Mutations in an antibody Fv modelled against ThiS

The binder covers a surface formed by a short helix and the surrounding loops of the sulfur carrier protein ThiS from Buchnera aphidicola. Polar and charged side chains lie there beside exposed hydrophobic ones. All structures and outcomes are computed rather than measured, with each effect judged from a predicted interface.

Target sequence: MIKIWVNDSQIKLNIPYSISNLIDTLKLDINGIAFAVNSTVISDSNWINNFLKDGDKIVVFHAINGG

Starting Fv: VH: QVQLQQWGAGLLKPSETLSLTCAVYGGSVSSGWLSWIRQPPGKGLEWIGEIYRSSITNYNPSLKSRVTISVDTSKNQFSLKLSSVTAADTAVYYCARWVNGGGPDDFDNWGQGTLVTVSS VL: DVVMTQSPLSLPVTPGEPASISCRSSQSLLNDADLSLLDWYLQKPGQSPQLLIYWASPRASGVPDRFSGSGSGTDFTLKISRVEAEDVGVYYCMQTLHLPYTFGQGTKVEIK

Co-folded model of the target and the binder:
Amino acid sequence: MIKIWVNDSQIKLNIPYSISNLIDTLKLDINGIAFAVNSTVISDSNWINNFLKDGDKIVVFHAINGG
Amino acid sequence: QVQLQQWGAGLLKPSETLSLTCAVYGGSVSSGWLSWIRQPPGKGLEWIGEIYRSSITNYNPSLKSRVTISVDTSKNQFSLKLSSVTAADTAVYYCARWVNGGGPDDFDNWGQGTLVTVSS
Amino acid sequence: DVVMTQSPLSLPVTPGEPASISCRSSQSLLNDADLSLLDWYLQKPGQSPQLLIYWASPRASGVPDRFSGSGSGTDFTLKISRVEAEDVGVYYCMQTLHLPYTFGQGTKVEIK
Repeated sequence: MIKIWVNDSQIKLNIPYSISNLIDTLKLDINGIAFAVNSTVISDSNWINNFLKDGDKIVVFHAINGG
Repeated sequence: QVQLQQWGAGLLKPSETLSLTCAVYGGSVSSGWLSWIRQPPGKGLEWIGEIYRSSITNYNPSLKSRVTISVDTSKNQFSLKLSSVTAADTAVYYCARWVNGGGPDDFDNWGQGTLVTVSS
Repeated sequence: DVVMTQSPLSLPVTPGEPASISCRSSQSLLNDADLSLLDWYLQKPGQSPQLLIYWASPRASGVPDRFSGSGSGTDFTLKISRVEAEDVGVYYCMQTLHLPYTFGQGTKVEIK
């Protein structure tokens, strides 16, 4: 059992998830978004192999504003 | 249960562009990473590249100048183009769909394979 | 590129006996979540590869418990506790931590 935080909401995972697996599970639209795990932004090419750990704090935010 | 079906021309002349299409059934091209892998005759497997959400790509550096992977969401299909082929590109080509980069949420789903022969 | 080295490359077996295949990577496959991103595939004659083991040890859904994976970092083993006729084919390890992803050269398992 893994507990993570996405923008202040707790999510429980029964197995390790990659960032892209989390995106698919939450059905997020990825247009213009960025992901930070524990304050480190993870590039989208590495969303497949970056796995979330118990206690990770994820911030999902728009990287493109006012364009 | 997710299944992949692939097709395309199996015989090419040198300098032509290899073009293969893979249709996804029972799942969406908008979830998971969509990949192409090849197996030259008598050799092992070589990863060609992958695409996520129609836009995020990773390509094998050995092929990156010649390869394009793209998605047609309206048809629930994705494709491989490999330009300027030579006899060295003769191989069985597989499409595949991965969810966790090899993790368990969906099985790795592979297409049936397409033999592409480039004449000498 | 990470080099994946399998041994043996050919493994004749008698049905009912155990089999063991080694895979070694030239770089650690351990990620920052303490997972080794090492998968095992079986390619049966005339078929596409099928996933057996992911992250070094968990079995993919539907894979019999006679298959077990072990190892971490750079050294990995696939074991078949009792080989059955349907287990023939070529076994590949694959690493998915370092781009480009790479496969071992394969181990052909066949009935002698």

Numbering is sequential along each chain, not by an antibody scheme. Each design mutates the best so far, the incumbent, and is compared with it.

1. Heavy-chain V99I with light-chain L97F and Y101H is predicted to improve binding. Heavy-chain 99 (CDR-H3) still only grazes target N21, and light-chain 101 (CDR-L3) only grazes target I48. Light-chain 97 keeps its hydrogen bond to target N49, made through the backbone and so available to either residue. These unchanged contacts do not explain the gain. All three mutations enter the incumbent.

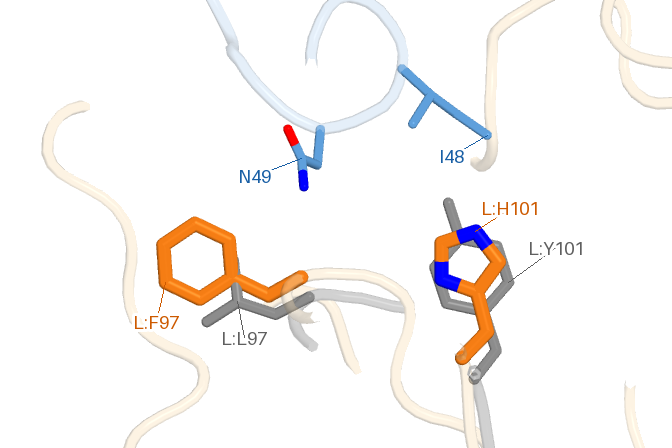
Light-chain L97F and Y101H near target I48 and N49, with old side chains gray, new ones orange and target residues blue. These views use one predicted model apiece and draw its polar contacts as dashes; some don't hold up in repeat predictions, and the text doesn't count them.

2. Predicted affinity is lower with heavy-chain W98K and light-chain W55L and F97L. The lysine loses tryptophan's faint contact with target I48. Light-chain L55 (CDR-L2) still packs against target P16 and F51, but light-chain L35 loses P16. New contacts elsewhere, including heavy-chain N100 against target F51, do not compensate. Removing aromatic bulk may loosen the fit around these hydrophobic residues. The incumbent stays.

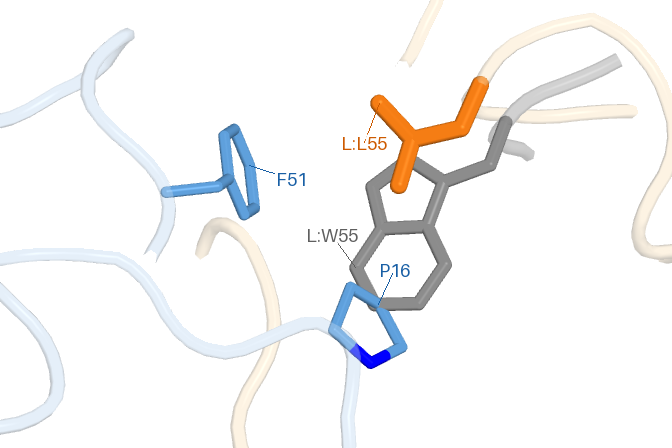
Light-chain W55L beside target P16 and F51.

3. Heavy-chain S30F and R53F with light-chain L37E are strongly disfavored by the calculation. No reliable pose emerges, so only the old contacts offer clues. Heavy-chain R53 (CDR-H2) forms a salt bridge with target D24 and a hydrogen bond to the target L28 backbone, and phenylalanine can make neither. Light-chain L37E also puts a charge where leucine rests against target N49 and F51.

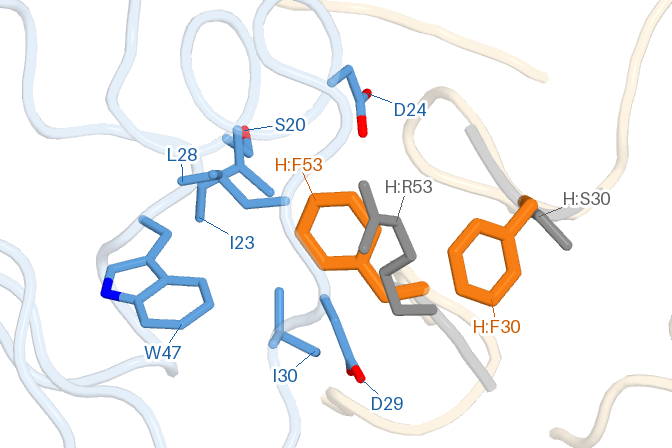
Heavy-chain R53F and S30F laid onto the incumbent's pose, near target D24, L28 and I30.

4. Combining heavy-chain W33Y and D105Y with light-chain F97L is expected to hurt substantially. Heavy-chain W33 (CDR-H1) hydrogen-bonds to target S20 and packs against S20, W47 and I48. Tyrosine bonds to the I48 backbone instead and loses W47, suggesting that the larger indole spans this site better. Heavy-chain 105 also gives up its contact with target I15.

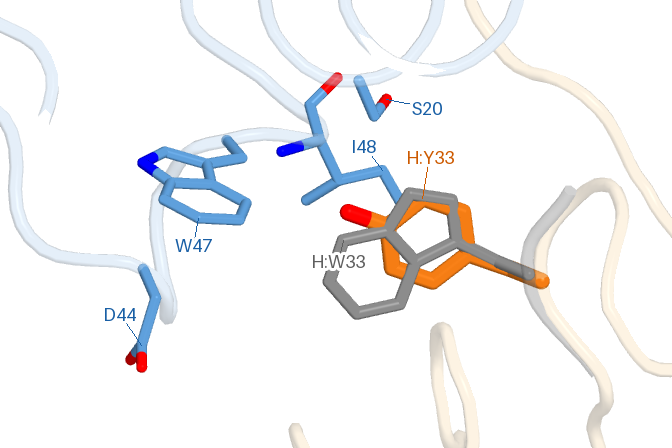
Heavy-chain W33Y among target S20, W47 and I48.

5. Light-chain A33V, W55L and F97L lower predicted affinity sharply. In CDR-L1, the valine meets target K53 instead of F51, while light-chain L55 keeps F51 but loses target P16. The light chain thus covers less of the proline and phenylalanine patch, a plausible cost, although the last two mutations also appear in design 2 and A33V is not isolated.

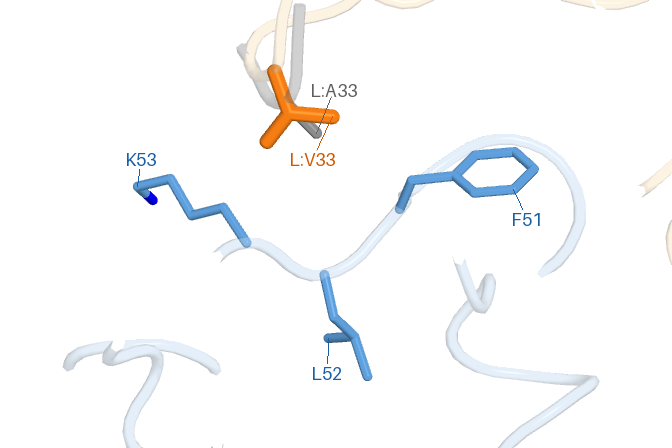
Light-chain A33V beside target F51 and K53.

6. Heavy-chain R53F and S55P with light-chain L35D are predicted to impair binding severely. The Fv adopts a different pose, in which heavy-chain F53 has no consistent partner and heavy-chain P55 brushes target H62. Light-chain 35 trades packing on target P16 and F51 for a hydrogen bond to target Y17. Losing both the salt bridge and a hydrophobic contact probably undermines the original placement.

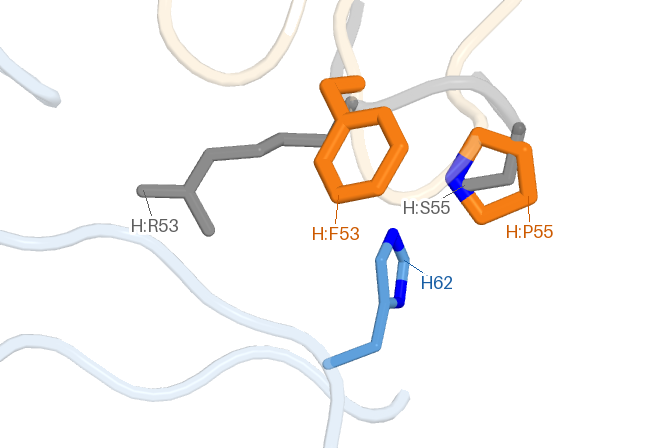
Heavy-chain R53F and S55P near target H62, with the old binder laid onto the new pose.

7. The calculation strongly disfavors heavy-chain S31N and G32Q with light-chain L99A. Heavy-chain 31 remains marginal to target D24, but position 32 loses its backbone hydrogen bond to that residue. Glycine may permit a conformation or close approach that a side chain prevents. Light-chain A99 also loses leucine's faint contact with target S45 and N46.

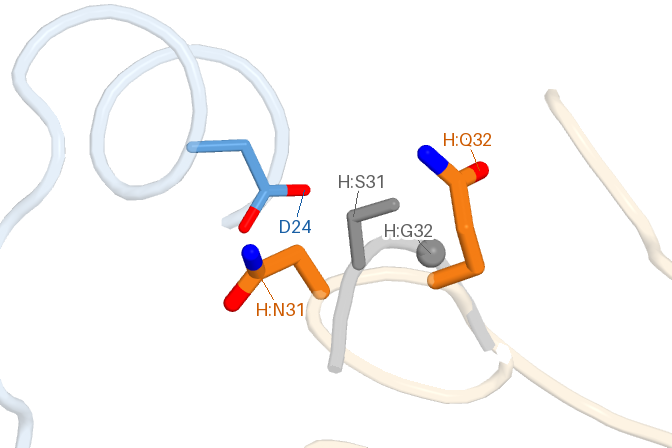
Heavy-chain S31N and G32Q beside target D24.

8. With heavy-chain S31F, G32I and Y52I, predicted affinity is far lower. The model finds no dependable pose. In the incumbent, heavy-chain Y52 hydrogen-bonds to target D24 and the S20 backbone and packs against both residues and W47. Isoleucine offers neither hydroxyl nor ring, and the neighboring glycine is replaced too, so recognition of the target helix probably suffers.

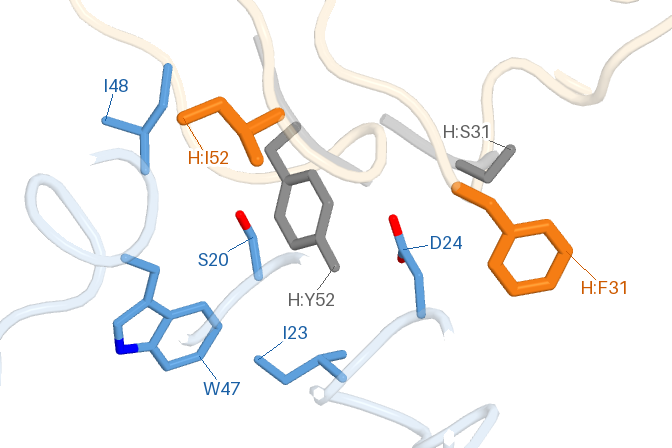
Heavy-chain Y52I and S31F laid onto the incumbent's pose, near target S20, D24 and W47.

9. Heavy-chain S31F with light-chain D32G and L37I is expected to hurt considerably. The phenylalanine now packs against target D24, a poor chemical match for a carboxylate, while light-chain 32 still only skims target K53. Light-chain I37 keeps target F51 but loses N49, and light-chain A33 loses F51. Side-chain shape may therefore matter in CDR-L1 even when hydrophobicity is preserved.

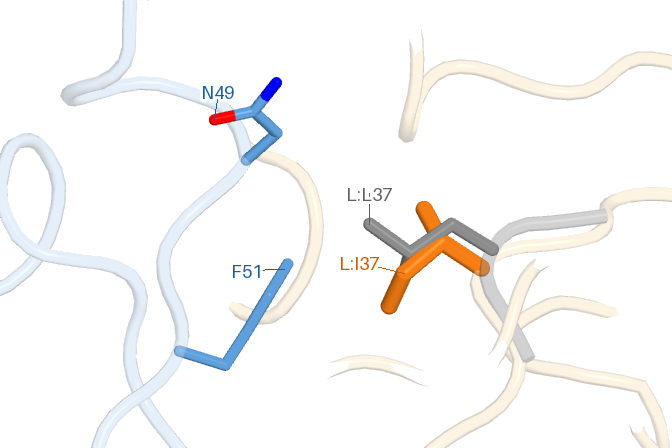
Light-chain L37I beside target N49 and F51.

10. Heavy-chain S31R, Y52V and D105E are predicted to impair binding greatly. The pose is too uncertain to assign new contacts. An arginine near target D24 could in principle pair with it, but valine cannot reproduce the tyrosine's hydrogen bonds there. As in design 8, an aliphatic residue at heavy-chain 52 is a likely contributor.

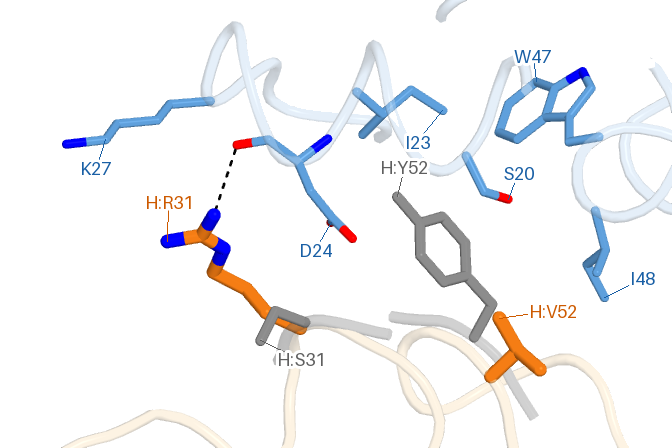
Heavy-chain Y52V and S31R near target S20, D24 and W47.

11. Heavy-chain G32I, S55R and I99K are heavily disfavored by the calculation. The backbone bond from heavy-chain 32 to target D24 disappears, as it does with glutamine, and heavy-chain Y52 loses target W47. The arginine only brushes target I30, N31 and D44, and the lysine barely reaches target N21. Neither charge finds a salt bridge to offset these losses.

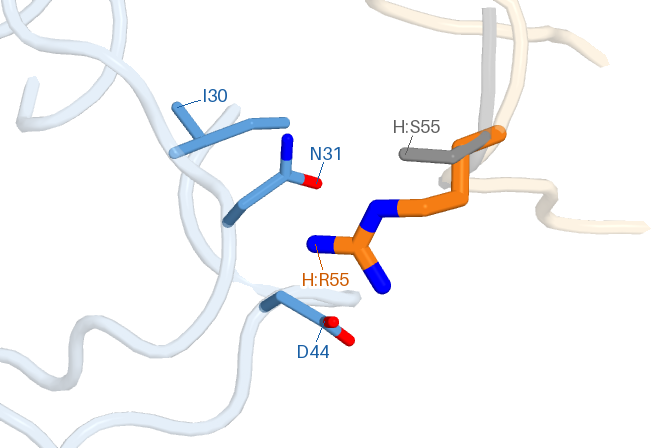
Heavy-chain S55R near target I30, N31 and D44.

12. Predicted affinity is much lower for heavy-chain R53F with light-chain L35P and L37Y. No trustworthy pose is obtained. The design removes the arginine that pairs with target D24 and both leucines that cover target F51, and proline may also distort CDR-L1. Any of these could be responsible.

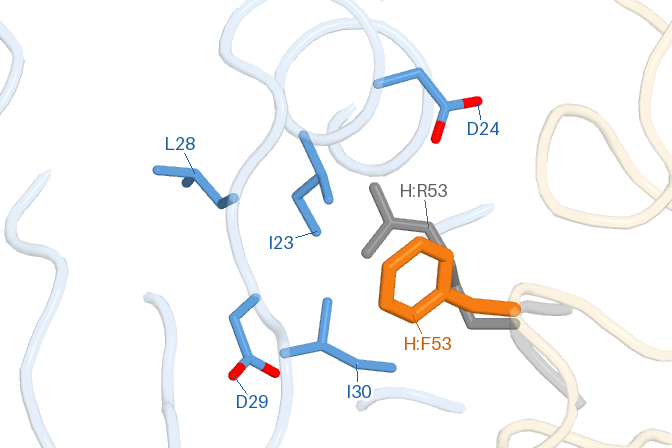
Heavy-chain R53F laid onto the incumbent's pose, near target D24, L28 and I30.

13. Heavy-chain P104G with light-chain D32R and L99F is expected to help. Where aspartate barely met target K53, light-chain R32 forms a salt bridge with target D56, hydrogen-bonds to the F51 backbone and packs along K53, despite their like charges. Light-chain F99 now packs against target I48. These gains apparently outweigh the loss of heavy-chain 104's contact with target I15, though individual shares are unknown. This design becomes the incumbent.

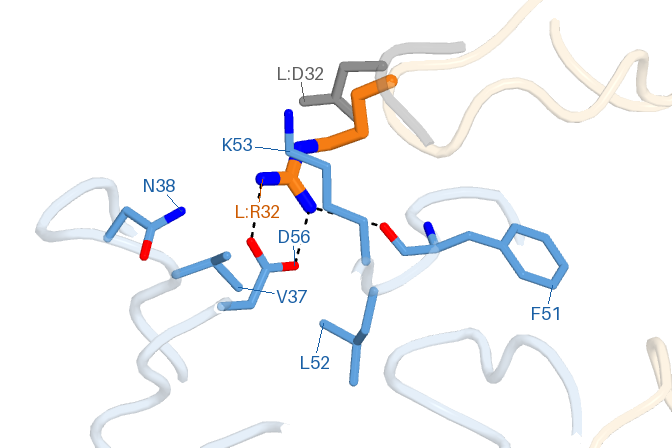
Light-chain D32R among target F51, K53 and D56.

14. Heavy-chain I56F and N100Y with light-chain T96S are predicted to impair binding markedly. Heavy-chain 56 still packs against target I30, D44 and W47, and light-chain 96 still grazes target N49. Heavy-chain Y100 even gains packing on target I48 and a backbone hydrogen bond to target N21. The contacts leave the decline unexplained.

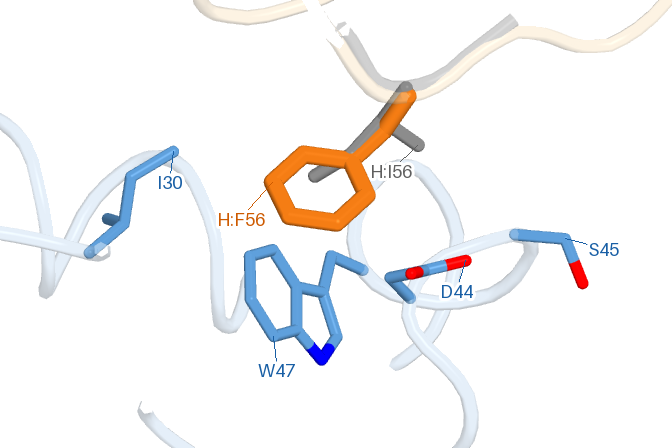
Heavy-chain I56F among target I30, D44 and W47.

15. Heavy-chain W33Y with light-chain R32D and W55L gives far lower predicted affinity. The tyrosine again loses target W47 and the hydrogen bond to S20. Restoring aspartate at light-chain 32 removes the salt bridge to target D56 and the bond to the F51 backbone. Light-chain L55 retains target P16 and F51, but light-chain F99 loses target I48. The cost is probably shared between the chains.

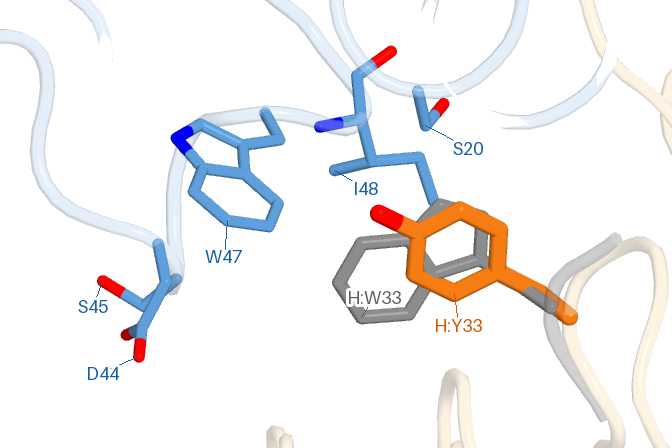
Heavy-chain W33Y beside target S20, W47 and I48.

Design 13 is the best overall, with a confidently modelled interface and far higher predicted affinity than the start. It carries heavy-chain V99I and P104G and light-chain D32R, L97F, L99F and Y101H.

Final Fv: VH: QVQLQQWGAGLLKPSETLSLTCAVYGGSVSSGWLSWIRQPPGKGLEWIGEIYRSSITNYNPSLKSRVTISVDTSKNQFSLKLSSVTAADTAVYYCARWINGGGGDDFDNWGQGTLVTVSS VL: DVVMTQSPLSLPVTPGEPASISCRSSQSLLNRADLSLLDWYLQKPGQSPQLLIYWASPRASGVPDRFSGSGSGTDFTLKISRVEAEDVGVYYCMQTFHFPHTFGQGTKVEIK

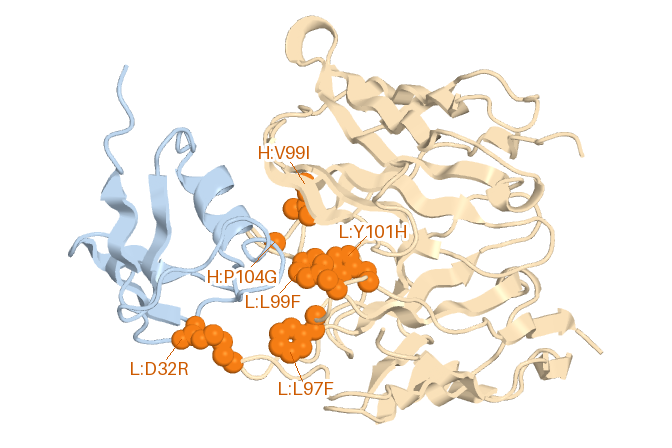
The final complex, with the target pale blue, the binder pale orange and side chains that differ from the start as orange spheres.

Because mutations always come in groups, preferences at single positions remain inferences. Around target S20, D24 and W47, the predictions favor glycine at heavy-chain 32, tryptophan at 33, a hydroxyl-bearing ring at 52 and arginine at 53. Around target P16 and F51, they favor closely fitted hydrophobic residues: light-chain A33, L35, L37 and W55. The best design adds long, positive light-chain R32 reaching target D56 and aromatic light-chain F99 against target I48, and keeps the backbone bond from light-chain 97 to target N49. The predictions argue against adding a side chain at heavy-chain 32, removing the polar partners of target D24, shrinking the interface tryptophans, or placing acidic residues against target F51.